# Swapping side chains on a minibinder for a DUF6869 protein

The target is a DUF6869 domain-containing protein from Betaproteobacteria.

Target sequence: MLHTDDQIVSGYYKHQQTQADEDFWAWEEVDELCHDLSSGLRITQKLIESAPSDWSLALIGAGPLEDLVYRFKLPAVNAIAAIAEKSERMQRAMRSVNIDEDQPALEVIWDALLNNYRGDVDAL

Starting binder: MDFAAAARELEERFRRLGAASGEEARRELRRILRAVEIIDENFRAGRIVEPKGRPFTPEAQEVRIVRYRQKAEGYERLLAQ

The predicted pose of the binder on its target:
Amino acid sequence: MLHTDDQIVSGYYKHQQTQADEDFWAWEEVDELCHDLSSGLRITQKLIESAPSDWSLALIGAGPLEDLVYRFKLPAVNAIAAIAEKSERMQRAMRSVNIDEDQPALEVIWDALLNNYRGDVDAL
Amino acid sequence: MDFAAAARELEERFRRLGAASGEEARRELRRILRAVEIIDENFRAGRIVEPKGRPFTPEAQEVRIVRYRQKAEGYERLLAQ
């Protein structure tokens, strides 16, 4: 399937609204792109930038963003952190990512990033 | 229901599904669909309990349930081919 990133983003959020089977193709496209860190992060960034609500943003965080972190581990965390330095929306999406107890080293790094965005660590 | 534990078990089932084929994959998908329904039923009934520390808010629980339904639908469509 050859769709532009903008078509994929539009279709993804249309499916969230309609829940219709004929709109699910965009979800499948995003899922496929997330098998590669570069393309997955590209489409996920665009989804984050275009999220129409806090609920939609949380779903991106718990969905494709979390998939990239879990699949690619530290390389994904580093790439996401670089984006988050200049994107409040990325910081908000990151709060919806859940890292399981079986990944304790990754969890520590992730939590440190989130605390840093709140400024609590730096203010002490 | 301990949501974090249910979610971990469901994530493991998705992993097994991704490694399976044929009838084994269809069987795992049926188990996943049932597990998602059970989690959703407990969510709607207010029977979710979260451990202290990194608790899932009700909104985060709902979002995560929606995510699991989408993933199961993706596998359903793949296996129907």

All structures here are computed, and the effect of each swap is inferred from those predictions rather than measured.

## The middle of helix 3 and the loop before it

The first mutant is R64->L. In the starting design, which serves as our baseline, R64 sits on the binder's third helix and forms a salt bridge with the target's E66.

The mutant underperforms by a wide margin in silico, with no reliable placement of the binder on the target. Leucine is shorter and uncharged, so the likely cost is leaving the target's carboxylate without this positive partner.

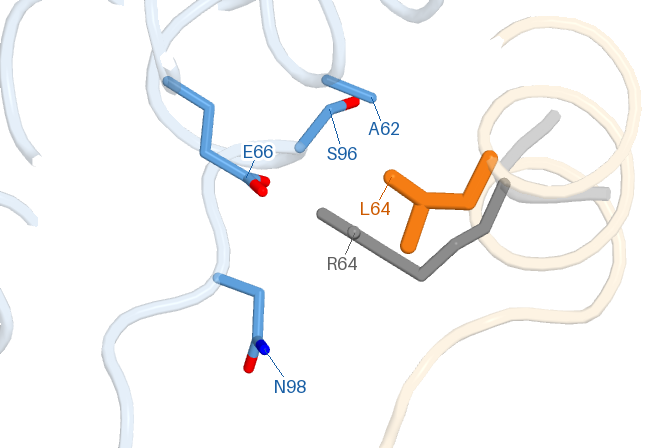
R64->L near the target's A62, E66, S96 and N98, with the old side chain in gray, the new one in orange and target residues in blue. In every panel, a dashed line is a polar contact in that particular model; the text counts only contacts that most of the models share.

Next door on the binder, V63 nestles against the target's W55, A58 and L59. The swap V63->F puts an aromatic ring in its place.

This one falls far below the baseline, and the prediction no longer settles on a bound arrangement. Phenylalanine is hydrophobic like the patch it faces, but it may be too big for a space that valine already fills.

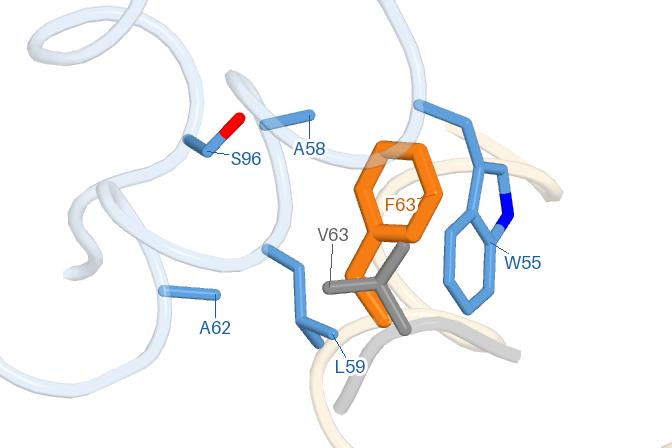
V63->F beside the target's W55, A58, L59, A62 and S96.

In the loop leading into helix 3, the binder's F56 rests against the target's N98. F56->W enlarges the ring system.

In silico, the mutant is about level with the baseline, which stays as it is. W56 keeps the contact with N98, while the binder's K71 loses its contact with the target's W27. Either aromatic seems able to lie against the asparagine, with no evident reward for extra surface.

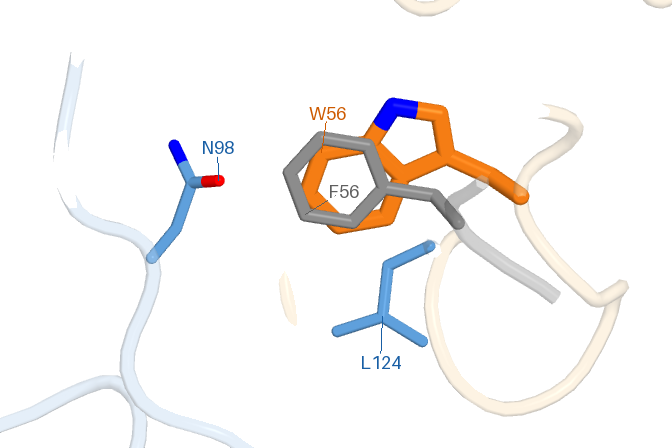
F56->W with the target's N98 and L124.

R64->N replaces the binder arginine that pairs with the target's E66 with a small, polar amide.

It heavily underperforms, and no dependable complex emerges. Asparagine can form hydrogen bonds, but like leucine it lacks arginine's charge and reach, which suggests that polarity alone is not enough here.

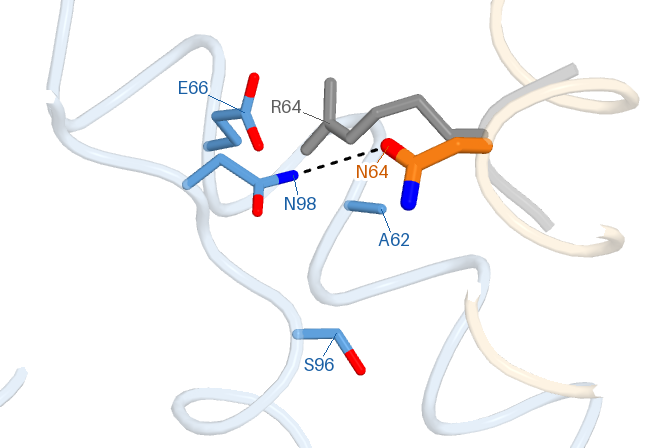
R64->N among the target's A62, E66, S96 and N98.

## Further along helix 3

The binder's R77 forms a salt bridge with the target's E28, leans on that residue and F24, and donates a hydrogen bond to the backbone of D21. R77->K keeps the positive charge on a different end group.

Conservative as it looks, the swap underperforms badly. K77 still touches F24, but it pairs with the side chain of D21 and abandons E28. The binder's Q70 also loses its hydrogen bond to the target's W27. Arginine's broad guanidinium group can serve several partners at once, and lysine's single amine probably cannot stand in for it.

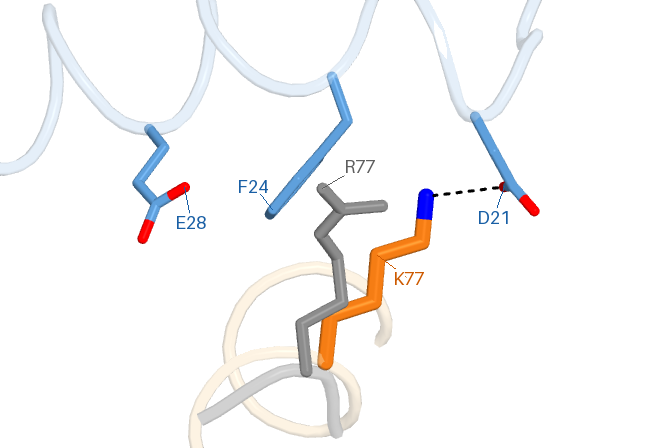
R77->K with the target's D21, F24 and E28.

One turn back, the binder's G74 only grazes the target's F24 and W27. G74->V adds a branched hydrophobic side chain facing those rings.

The result is far poorer than the baseline, with no trustworthy docking. Glycine's lack of a side chain may be what lets the helix lie close to the aromatics, whereas valine would push them apart.

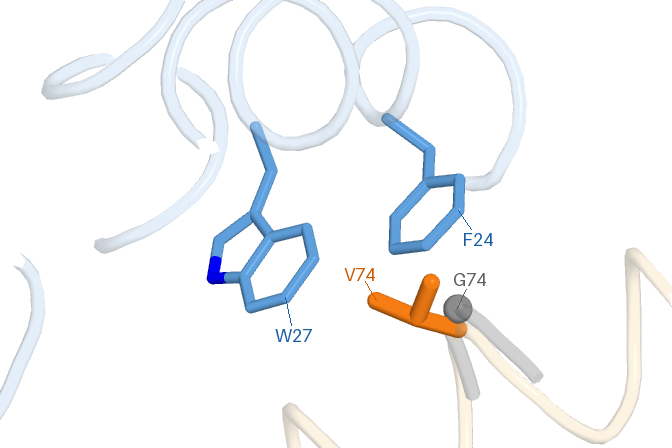
G74->V facing the target's F24 and W27.

## Around the target's E66, N98 and W55

R64->P puts proline where the binder's arginine makes its salt bridge to the target's E66.

The mutant underperforms severely, and its position on the target becomes uncertain. Proline lacks a backbone NH and tends to distort helices. That may add to the damage, but leucine and asparagine fare very poorly too, so the missing charge and reach are the simplest shared explanation.

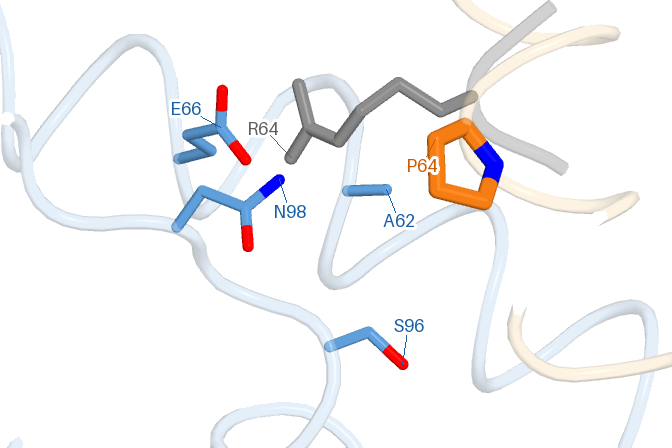
R64->P near the target's A62, E66, S96 and N98.

Back in the binder's loop, F56->E trades the ring lying against the target's N98 for a carboxylate.

This mutant plainly underperforms. E56 hardly reaches N98, though contacts appear elsewhere: the binder's R15 pairs with the target's D100, and its R64 touches N98 and hydrogen bonds to the backbone of S96. These gains evidently do not compensate. Since tryptophan is tolerated, the position may prefer a ring, or simply dislike negative charge near the target's acidic loop.

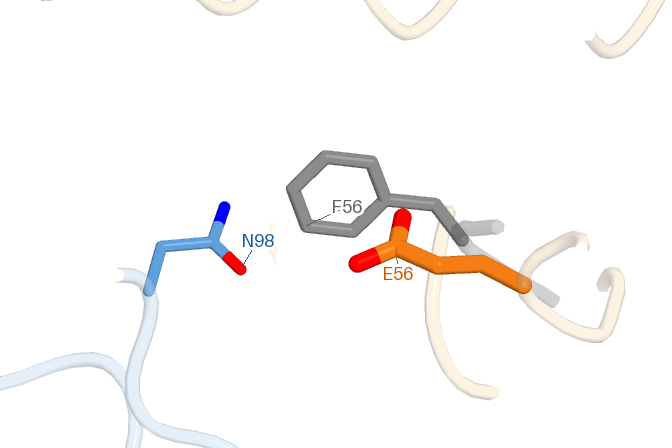
F56->E next to the target's N98.

V63->A trims the binder valine that sits among the target's W55, A58 and L59 down to a methyl group.

Performance drops sharply in silico, and the binder finds no convincing place to dock. Alanine probably leaves the hydrophobic patch underfilled. Together with the phenylalanine result, this points to a site that is particular about size.

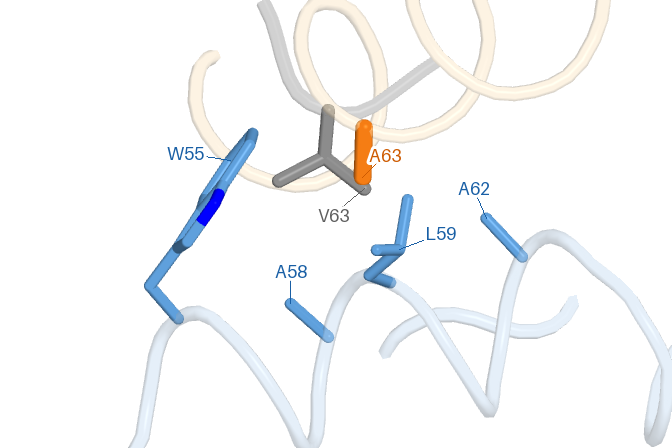
V63->A with the target's W55, A58, L59 and A62.

## The face of helix 3, from W55 to D31 on the target

The binder's E73 touches the target's F24 and lies close to D21, another negatively charged residue. E73->R reverses its charge.

The mutant outperforms the baseline in silico and takes its place. R73 keeps the F24 contact and forms a salt bridge with D21, so the gain most likely comes from turning repulsion into attraction. Elsewhere, the binder's R15 pairs with the target's D100, and its F56 slips away from N98.

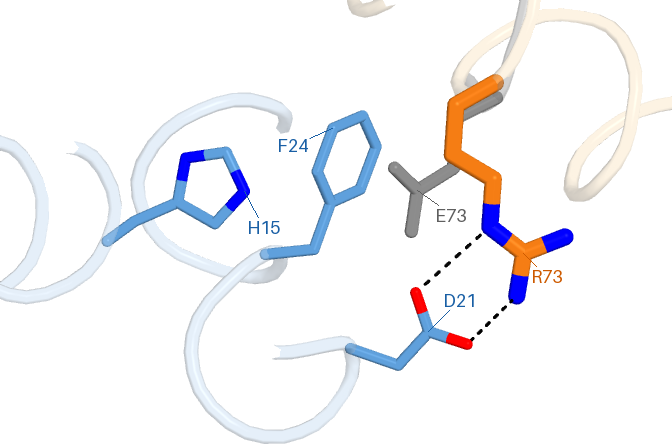
E73->R with the target's H15, D21 and F24.

With R73 carried forward, V66->A shortens a binder side chain that contacts the target's W55 and L59.

It underperforms the new baseline. A66 still reaches W55 but loses L59, and although the binder's F56 returns to the target's N98, that does not make up the difference. Valine's branch appears to be needed to cover the leucine.

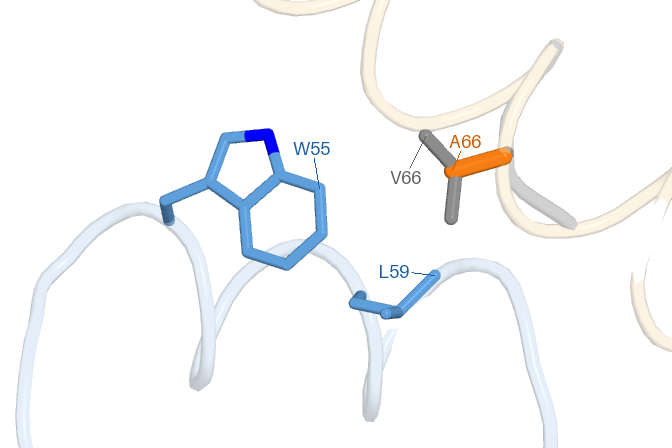
V66->A beside the target's W55 and L59.

In this baseline, the binder's R77 lies against the target's F24 and makes a salt bridge with E28. R77->F offers an aromatic ring instead.

The swap lands far behind, leaving the complex poorly defined. A ring could in principle stack with F24, but it cannot pair with E28. Lysine also gives up E28, so that interaction looks like the important one.

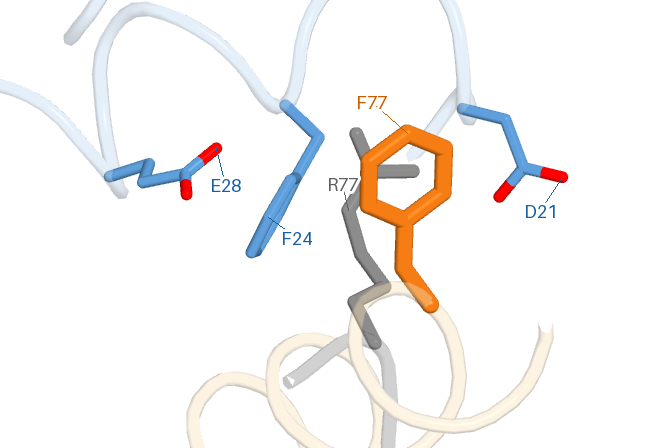
R77->F near the target's D21, F24 and E28.

The neighbouring binder residue, L78, has no consistent contact with the target. L78->R gives it a long, positively charged side chain.

There is no appreciable change in silico, and the swap is not kept. R78 does form a salt bridge with the target's D31, and the binder's R8 touches D100. However, the bridges from the binder's R15 and R54 to the target's D100 and D111 disappear. The gains and losses may cancel, or an exposed ion pair at the rim may be worth little.

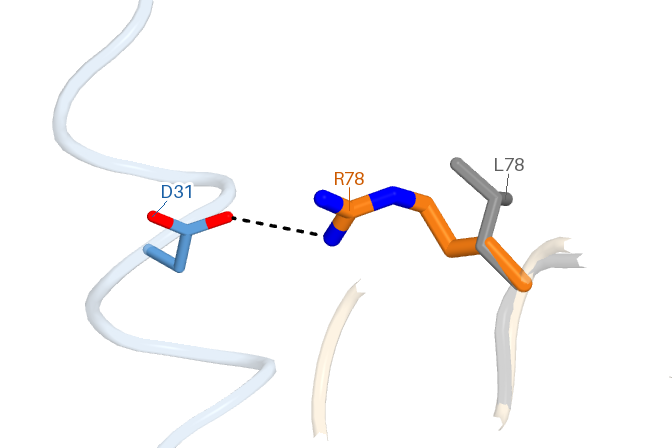
L78->R with the target's D31.

The binder's Q70 lies against the target's W27 and hydrogen bonds to it. Q70->N keeps the amide but removes one methylene.

This mutant outperforms the baseline, and N70 joins R73 in the design carried forward. The hydrogen bond is gone, but N70 now touches both F24 and W27 of the target. The binder's F56 regains the target's N98, while its R15 lets go of D100 and its V66 loses W55. The shorter side chain may fit the two rings more snugly, though the contacts do not settle the cause.

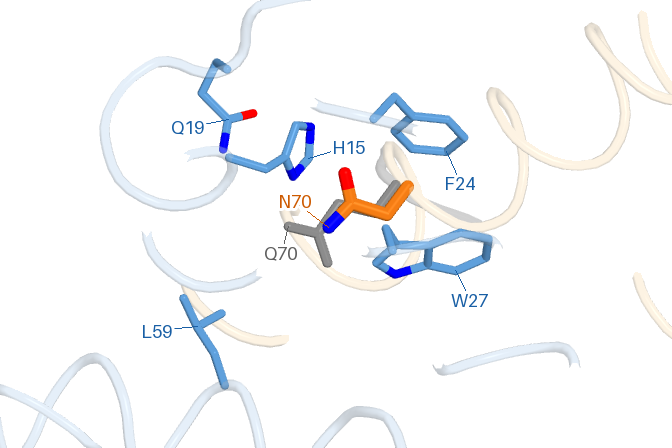
Q70->N among the target's H15, Q19, F24, W27 and L59.

V66->A is now tried on this baseline, where the binder's valine contacts only L59 of the target.

Here it underperforms drastically, and no credible bound structure is predicted. Alanine lost L59 in the earlier background but could still lean on W55. With that contact already absent, it may have nothing to fall back on. The cost of a swap can depend on its neighbours.

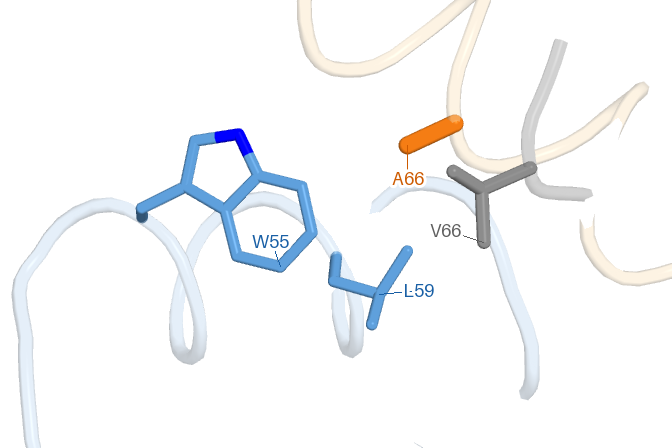
V66->A in the N70 background, with the target's W55 and L59.

The binder's R73 pairs with the target's D21 and rests against F24. R73->Y substitutes a neutral ring bearing a hydroxyl.

Tyrosine clearly underperforms arginine. Y73 keeps F24 and hydrogen bonds to D21. Elsewhere, the binder's R15 and V66 recover the target's D100 and W55, and its R67 bonds to the backbone of G63. Even so, a neutral hydrogen bond seems a poorer match for D21 than a positive charge, in keeping with arginine's advantage over glutamate.

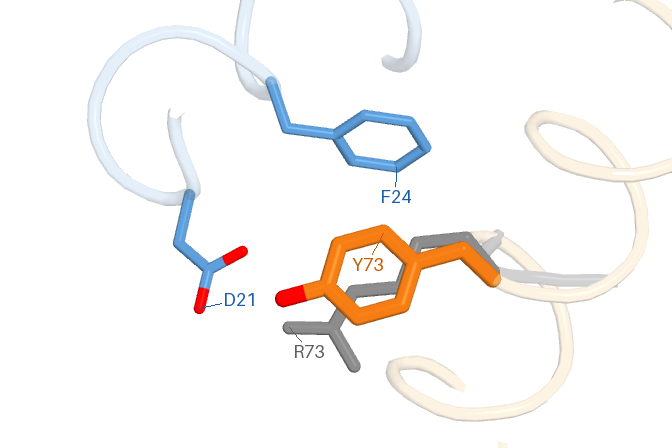
R73->Y with the target's D21 and F24.

## Helix 1 and the target's acidic loop

On the binder's first helix, R8 touches the target's D100 and E101 and forms a salt bridge with E101. R8->A removes most of the side chain.

The mutant performs much like the baseline, so R8 stays. A8 makes no lasting contact, but the binder's R15 picks up a salt bridge with the target's D100. It may be covering for the lost arginine, or this edge of the interface may contribute little.

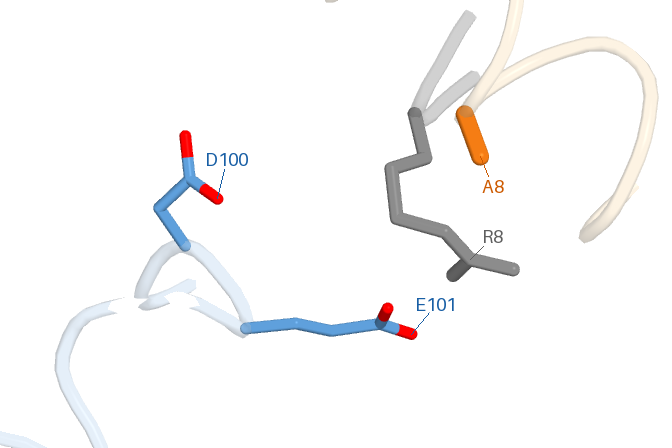
R8->A near the target's D100 and E101.

## The interface as a whole

The best design carries E73->R and Q70->N. It far outperforms the starting binder in silico, and its interface is predicted with confidence.

Final binder: MDFAAAARELEERFRRLGAASGEEARRELRRILRAVEIIDENFRAGRIVEPKGRPFTPEAQEVRIVRYRNKARGYERLLAQ

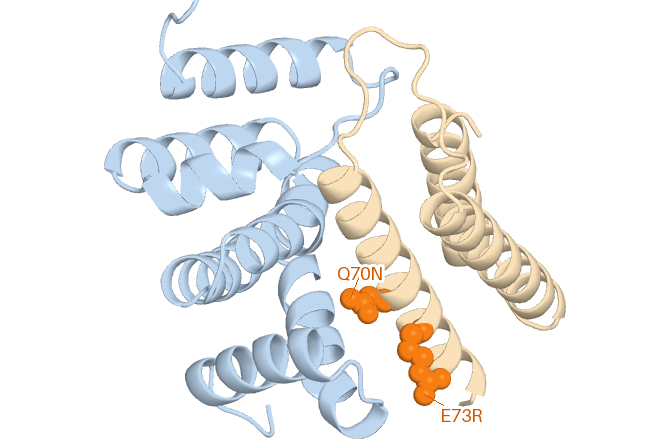
The final complex, with the target in pale blue, the binder in pale orange and the side chains that differ from the start as orange spheres.

The predictions favor a binder whose third helix lays compact side chains on the target's hydrophobic residues and arginines beside its acids. Valine suits binder positions 63 and 66, over the target's W55, A58 and L59. Against the target's F24 and W27, asparagine is preferred to glutamine at binder position 70, and glycine to valine at 74. Arginine is favored at binder positions 64, 73 and 77, pairing with the target's E66, D21 and E28 respectively. The binder's R67 also pairs with the target's E66 and D67, and its R54 with D111, though neither was varied.

The edges look more forgiving: binder position 56 accepts phenylalanine or tryptophan, and adding a salt bridge at 78 or removing one at 8 makes little difference. The predictions argue against an acid at binder position 56 or 73, extra bulk at 63 or 74, alanine at 63 or 66, and giving up the arginines at 64, 73 and 77, where even lysine at 77 is a poor substitute.